User: The target is peptide-methionine (R)-S-oxide reductase from Alphaproteobacteria.

Target sequence: MNKNLTPEQKHILHEKGTEPSGSSPLNYEKRKGDYYCVGCGTKLFESNRKYESGTGWPSFFEELPNVFETKIDNSIGSPRTEYHCKKCGGHHGHIFDDGPKPTGKRYCNNGLCLVFVAKK

Starting nanobody, numbered sequentially: QVQLVETGGGLVQAGGSLRLSCAASGNINKFQLMGWYRQAPGKQRELVAAIISGVVEEYADSVQGRFTISRDNAKNAVYLQMNSLTPEDTAVYFCNALGLDKRNPHALKDYWGQGTQVTVSS

Modelled complex:
């Protein structure tokens, strides 16, 4: 368990907060590398699964196998699929069906939940 | 301002060992990532090893089993033990850390050291 979470990271991971749209520098991250859970260090996404969605949150069309659990979230009056880290339970965001091929999925992730490690 | 200071580089014979150290100075903050990159002449910089979220170690395939990353939380420092060195390990080694950006508390900022030269002779 990461002992160095900021109050805002704790709010998102443990209390299902959402960072402001456009706030994460990961919206503009284009280097090859991997994205890890800030809560526990689990590798969650590879950069070749990241894409520009236009939403202002870091977006991926596919996760690494078996890294997340999901549940139905009714907090905005219609159901959304919430996802959270399987290892630590930290909230990451919501999955939508408006993503690109090959999966058709969009993993809309709070950037404060991620640590990017560039290969170069 | 946060500064990263590398020490421990130098010249070593093939098969030898070196230990690199990197310590943060200044206003020491919590880091979400600490690690090492290297750049050999004529090559792109590459990841060597990292401690991610304070708990997970990652290594480049080329150094797995020979290099060990560790950290000292009290000193806010990271170390790279390099064993069984070969001439292919010759490079400038850079300490890297990811921490909170004081100007934007919603964003993490990369910090880089100046680099330390490691030269492995045959």
């Amino acid at each position: 368990m990461n002992k160095n979470l900021t109050p805002e990271q704790k709010h998102i991971l443990h209390e299902k907060g959402t960072e402001p749209s456009g706030s994460s520098p990961l919206n503009y991250e284009k280097r090859k590398g991997d994205y890890y859970c800030v809560g526990c260090g689990t590798k969650l996404f590879e950069s070749n699964r990241k894409y520009e969605s236009g939403t202002g949150w870091p977006s991926f069309f596919e996760e690494l196998p078996n890294v997340f659990e999901t549940k139905i979230d009714n907090s905005i009056g219609s159901p959304r699929t919430e996802y959270h880290c399987k290892k630590c339970g930290g909230h990451h965001g919501h999955i939508f069906d408006d993503g690109p091929k090959p999966t058709g999925k969009r993993y809309c992730n709070n950037g404060l939940c991620l640590v990017f490690v560039a290969k170069k | 301002q946060v500064q990263l200071v590398e020490t421990g580089g130098g010249l070593v014979q093939a098969g030898g060992s070196l230990r690199l150290s990197c310590a943060a100075s200044g206003n020491i903050n919590k880091f979400q990532l600490m690690g090492w990159y290297r750049q050999a002449p004529g090559k792109q910089r590459e990841l060597v090893a990292a401690i991610i979220s304070g708990v997970v170690e990652e290594y480049a395939d080329s150094v797995q089993g020979r290099f060990t990353i560790s950290r000292d939380n009290a000193k806010n420092a990271v170390y790279l033990q390099m064993n069984s060195l070969t001439p292919e390990d010759t490079a400038v080694y850079f300490c890297n850390a990811l921490g909170l950006d004081k100007r934007n508390p919603h964003a993490l900022k990369d910090y880089w050291g100046q680099g330390t030269q490691v030269t492995v002779s045959s």

Model: The structures here are modeled, so every effect on binding is a prediction, not a measurement.

User: What do I52F, S53A and H106Y do to the nanobody?

Model: Ile52 rests on target Tyr36, Val115 and Val117, Ser53 hydrogen-bonds to the target backbone at Cys37 and Val38, and His106 grazes target Leu112. This candidate is far less likely to bind, by the model, so the start remains the reference. No reliable pose emerges to explain why.

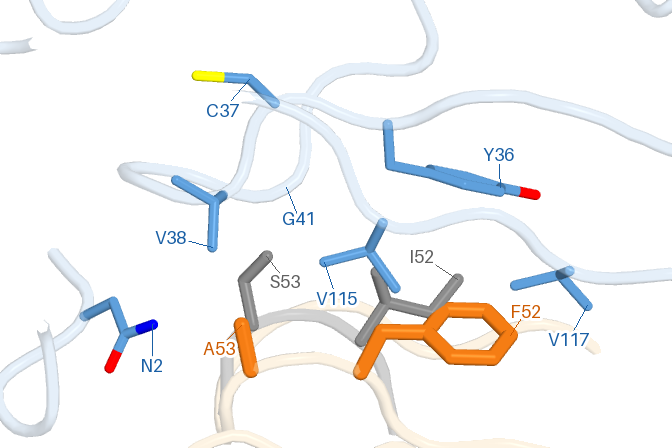
I52F and S53A (old side chains gray, new orange) are shown with target Tyr36, Val38 and Val115 (blue). These views use one predicted model apiece and draw its polar contacts as dashes; only those that persist from model to model count as bonds in the text.

User: What about F31L, L108I and D110N?

Model: Phe31 has no stable contact, Leu108 brushes target Gln9, Pro25 and Leu114, and Asp110 forms a salt bridge with target Arg31. The model makes binding far less likely and cannot place the nanobody confidently. Losing the charge may matter, but that mutation is not isolated.

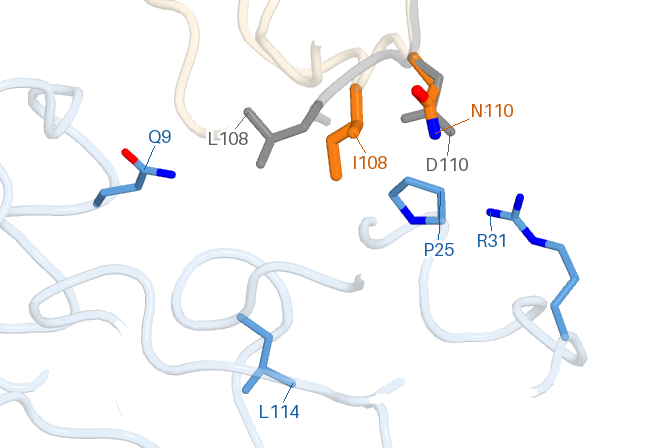
L108I and D110N are overlaid on the earlier pose, with target Pro25 and Arg31.

User: And S53A alone?

Model: Besides its hydrogen bonds, Ser53 touches target Asn2 and Val38. Binding becomes more likely, by the model, making this the reference. Ala53 keeps that packing without the bonds, suggesting the hydroxyl does not repay the cost of shedding water.

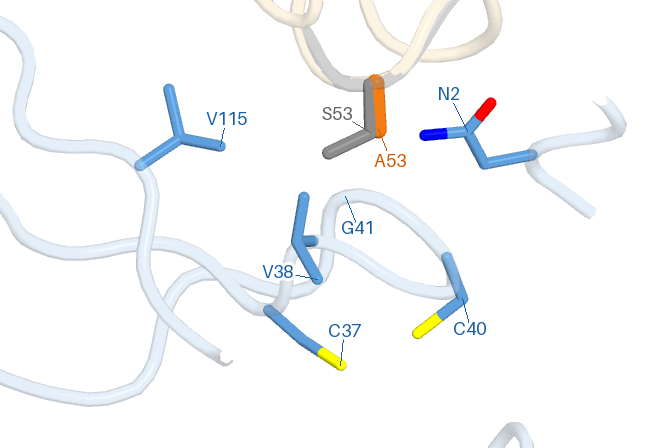
S53A is shown with target Asn2, Cys37 and Val38.

User: How do N29S and H106Y fare?

Model: Asn29's backbone hydrogen-bonds to target Asn4, and His106 now lies against target Pro20, Ser23 and Leu112. The model rates this candidate more likely to bind, and both mutations carry forward. Ser29 keeps the bond, while Tyr106 also reaches target Glu19. Its larger ring may cover that loop better, though either mutation could contribute.

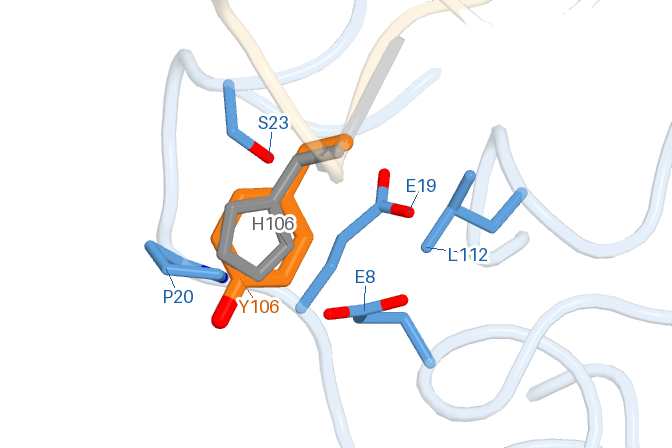
H106Y is shown with target Glu19, Pro20, Ser23 and Leu112.

User: What happens with A53L and P105H?

Model: Ala53 sits against target Asn2 and Val38, and Pro105 against target Glu8. The pair is less likely to bind, by the model. His105 gains a hydrogen bond to target Glu8, but Leu53 trades target Val38 for Cys40 and Gly41, and binder Gln32 loses its bonds to target Asn2 and Asn4. Leucine may crowd this corner.

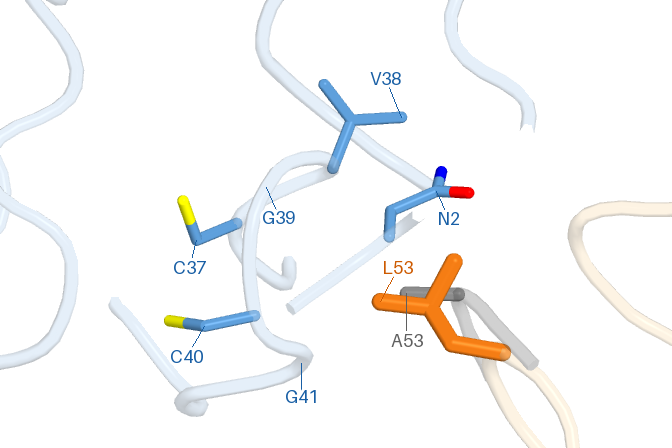
A53L is shown with target Asn2, Val38, Cys40 and Gly41.

User: And L33F, V56Q and P105I?

Model: Leu33, Val56 and Pro105 touch target Val117, Gly41 and Glu8, respectively. By the model, this candidate is more likely to bind, and it becomes the reference. Those partners stay the same, while binder Arg45 no longer sits near the like-charged target Arg31. Less repulsion or fuller packing by Phe33 might help, but no single mutation can be credited.

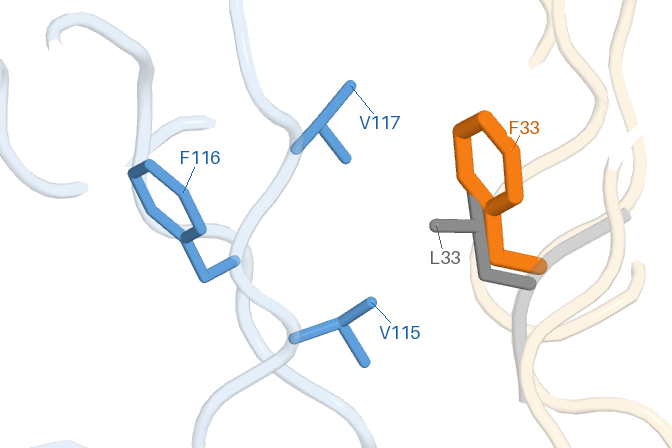
L33F is shown with target Val115, Phe116 and Val117.

User: What do I52V and Y106R do?

Model: Ile52 covers target Tyr36, Val115 and Val117, while Tyr106 spans target Glu19, Pro20, Ser23 and Leu112. The modeled likelihood of binding falls. Val52 keeps its partners, but Arg106 loses target Glu19 and Pro20, hinting that a ring suits this surface better than a flexible, charged chain.

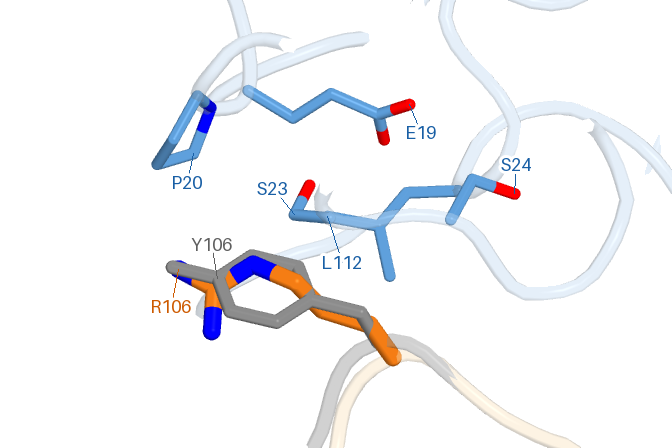
Y106R is shown with target Glu19, Pro20, Ser23 and Leu112.

User: How about K30S and V55I?

Model: Lys30 skims target Asn4, and Val55 meets target Cys40. Binding is about as likely as before, by the model, so the reference stays. Ser30 remains peripheral, and Ile55 adds target Met1, perhaps too mobile a chain end to offer much.

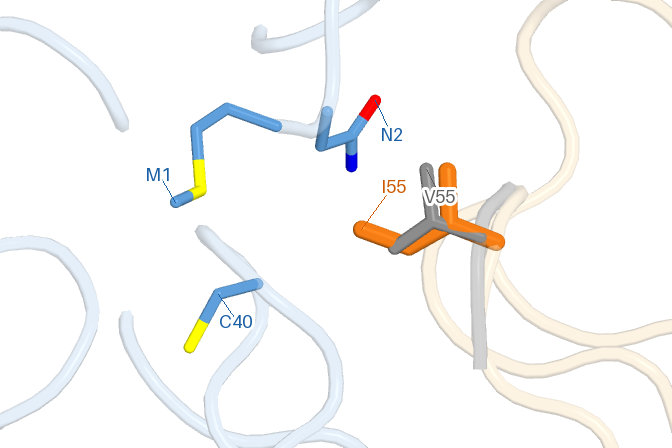
V55I is shown with target Met1, Asn2 and Cys40.

User: And K30S with Q32L and A107L?

Model: Lys30 grazes target Asn4, Gln32 hydrogen-bonds to target Asn2, Gln9 and the Asn4 backbone, and Ala107 touches target Pro25. The model finds this candidate less likely to bind. Leu32 exchanges those bonds for packing against target Val115, while Ser30 and Leu107 hold no lasting contact. Either the missing bonds or added bulk at binder position 107 could be responsible.

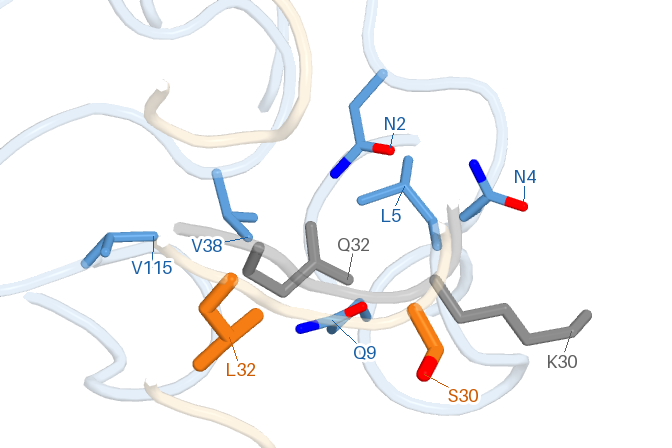
Q32L and K30S are shown with target Asn2, Asn4, Gln9 and Val115.

User: What comes of A53L, V55A and A107G?

Model: Ala53 contacts target Asn2 and Val38; Val55 and Ala107 meet target Cys40 and Pro25, respectively. Binding is predicted to be less likely. Ala55 loses contact and Gly107 nearly does. Leu53 spreads onto target Cys40 and Gly41, and binder Gln32 again loses hydrogen bonds, consistent with crowding.

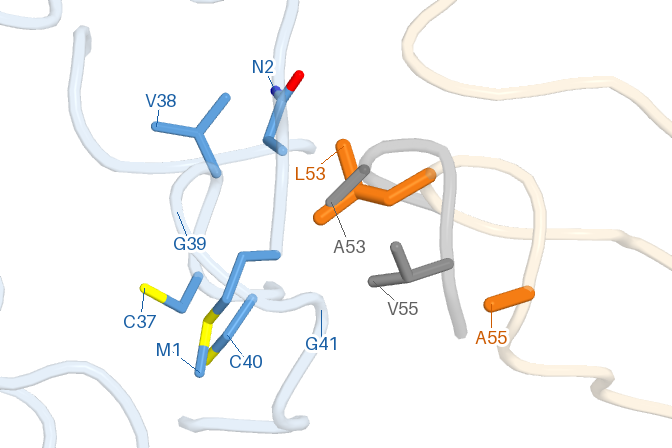
A53L and V55A are shown with target Asn2, Val38 and Cys40.

User: What about K30S, V55I and Q56N?

Model: Lys30 brushes target Asn4, while Val55 and Gln56 rest on target Cys40 and Gly41. The model sees little change in the likelihood of binding. Ile55 adds target Met1 and Asn2, and Asn56 hydrogen-bonds to the target's Gly41 backbone, possibly just replacing a bond to water.

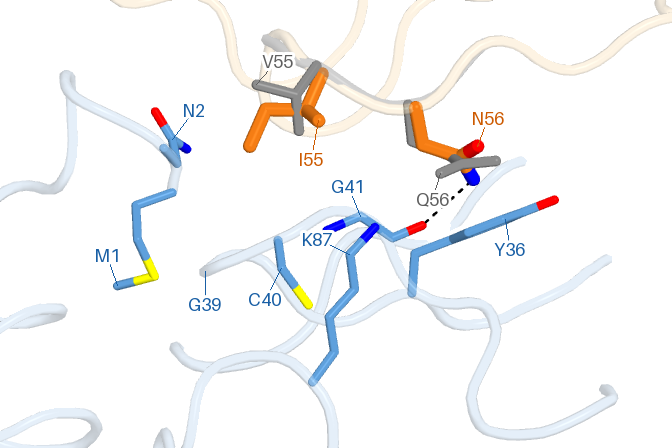
V55I and Q56N are shown with target Met1, Cys40 and Gly41.

User: And Q56N with M34I?

Model: Gln56 touches target Gly41, and Met34 has no regular target partner. This candidate is about as likely to bind as the reference, by the model. Ile34 stays out of the interface, and Asn56 forms the same backbone bond, again without evident benefit.

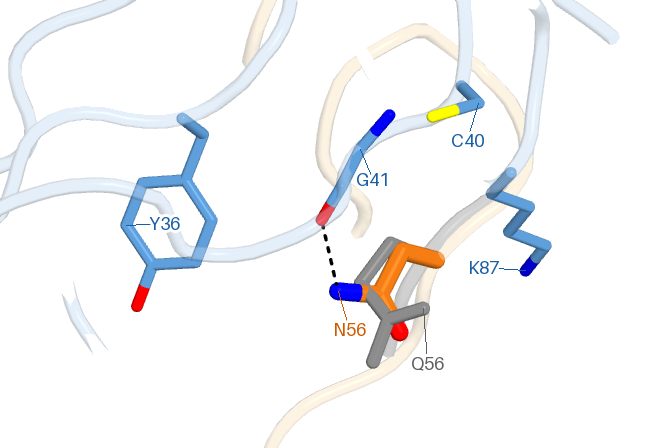
Q56N is shown with target Tyr36, Cys40 and Gly41.

User: How do F33I and L100Y compare?

Model: Phe33 lies on target Val117, and Leu100 on target Thr6. Together the mutations make binding less likely, by the model. Both contacts persist and Ile33 adds target Val115, but binder Ile52 and Ala53 lose target Val115 and Val38, respectively. The new shapes may disturb neighboring packing.

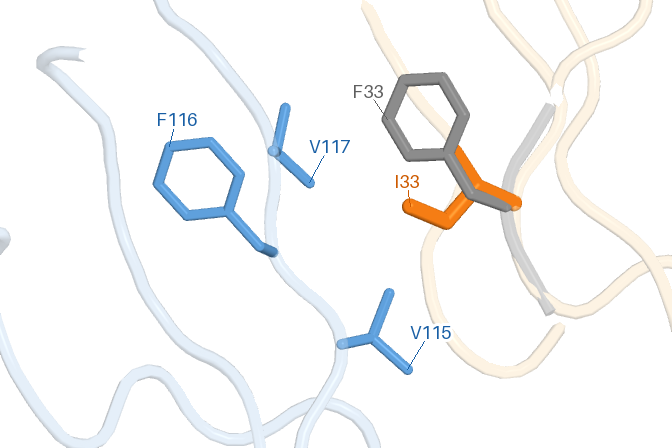
F33I is shown with target Val115 and Val117.

User: What about F33Y and Q56M?

Model: Phe33 meets target Val117, and Gln56 meets target Gly41. The predicted likelihood of binding drops sharply. Those partners remain, but the pose shifts, breaking hydrogen bonds from binder Gln32 to target Gln9 and from binder Tyr37 to the target's Ala118 backbone. A hydroxyl may be awkward beside valine, though the methionine could also be at fault.

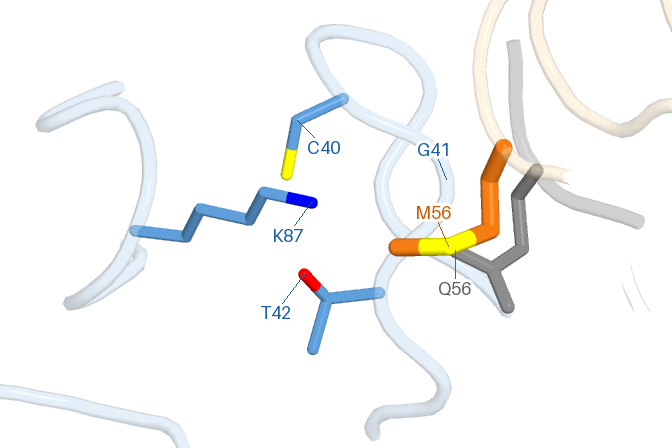
Q56M is shown with target Cys40, Gly41 and Lys87.

User: And Q32L with V55I?

Model: Gln32 bonds to target Asn2, Asn4 and Gln9, and Val55 touches target Cys40. By the model, binding is roughly as likely as before. Leu32 packs against target Val38 and Val115, and Ile55 adds target Met1 and Asn2. Nonpolar contact may offset the lost bonds, which casts suspicion on A107L in the earlier Q32L candidate.

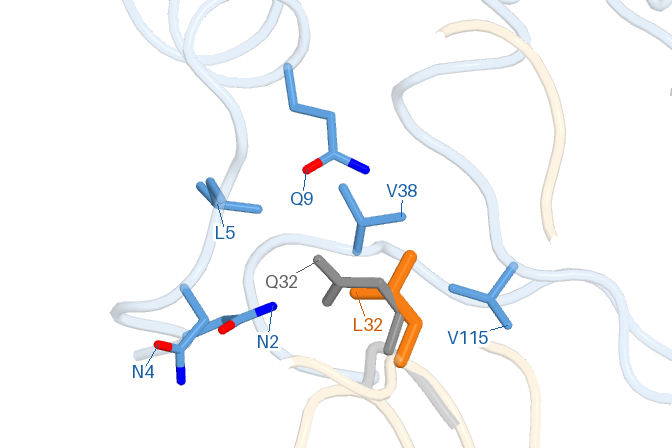
Q32L is shown with target Gln9, Val38 and Val115.

User: What do I52F, Q56Y and E58W do?

Model: Ile52 contacts target Tyr36, Val115 and Val117; Gln56 and Glu58 touch target Gly41 and Tyr36, respectively. The model judges this candidate far less likely to bind and finds no dependable pose. Both candidates containing Phe52 fare this way, suggesting the ring is too bulky, though it never appears alone.

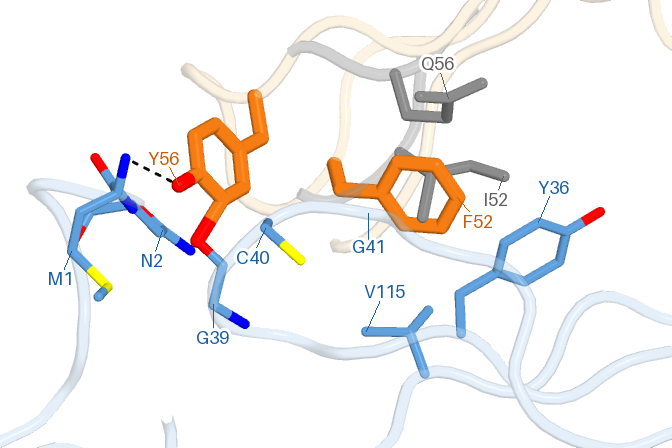
I52F and Q56Y are shown with target Tyr36, Gly41 and Val115.

User: Which design is best overall?

Model: The reference carrying N29S, L33F, S53A, V56Q, P105I and H106Y is best. By the model, it is far more likely to bind than the start, with a confidently predicted interface.

Final sequence: QVQLVETGGGLVQAGGSLRLSCAASGNISKFQFMGWYRQAPGKQRELVAAIIAGVQEEYADSVQGRFTISRDNAKNAVYLQMNSLTPEDTAVYFCNALGLDKRNIYALKDYWGQGTQVTVSS

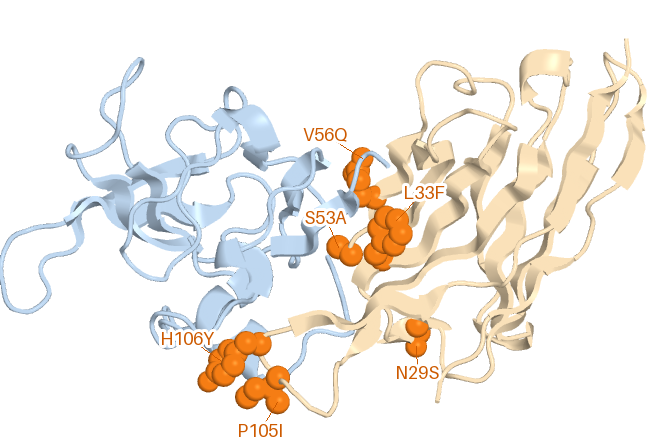
The whole complex shows the target in pale blue, the binder in pale orange and the mutated side chains as orange spheres.

User: What does this target want from a binder?

Model: The predictions favor closely fitted nonpolar side chains over target Tyr36, Val38, Val115 and Val117, supplied by binder Phe33, Ile52 and a small Ala53. They also favor an aromatic Tyr106 against target Glu19, Pro20, Ser23 and Leu112, and a compact Ala107 on target Pro25. Binder Tyr37, Gln44 and Leu47, never varied, hydrogen-bond along target Ala118 to Lys120.

Binder Gln32 bonds to the target's N-terminal region, although leucine is tolerated there alongside Ile55. Binder position 55 accepts valine or isoleucine, and 56 glutamine or asparagine. Judging only from combined mutations, the predictions favor avoiding extra bulk at binder positions 52 and 53, tyrosine or isoleucine at 33, arginine at 106, and leucine or glycine at 107.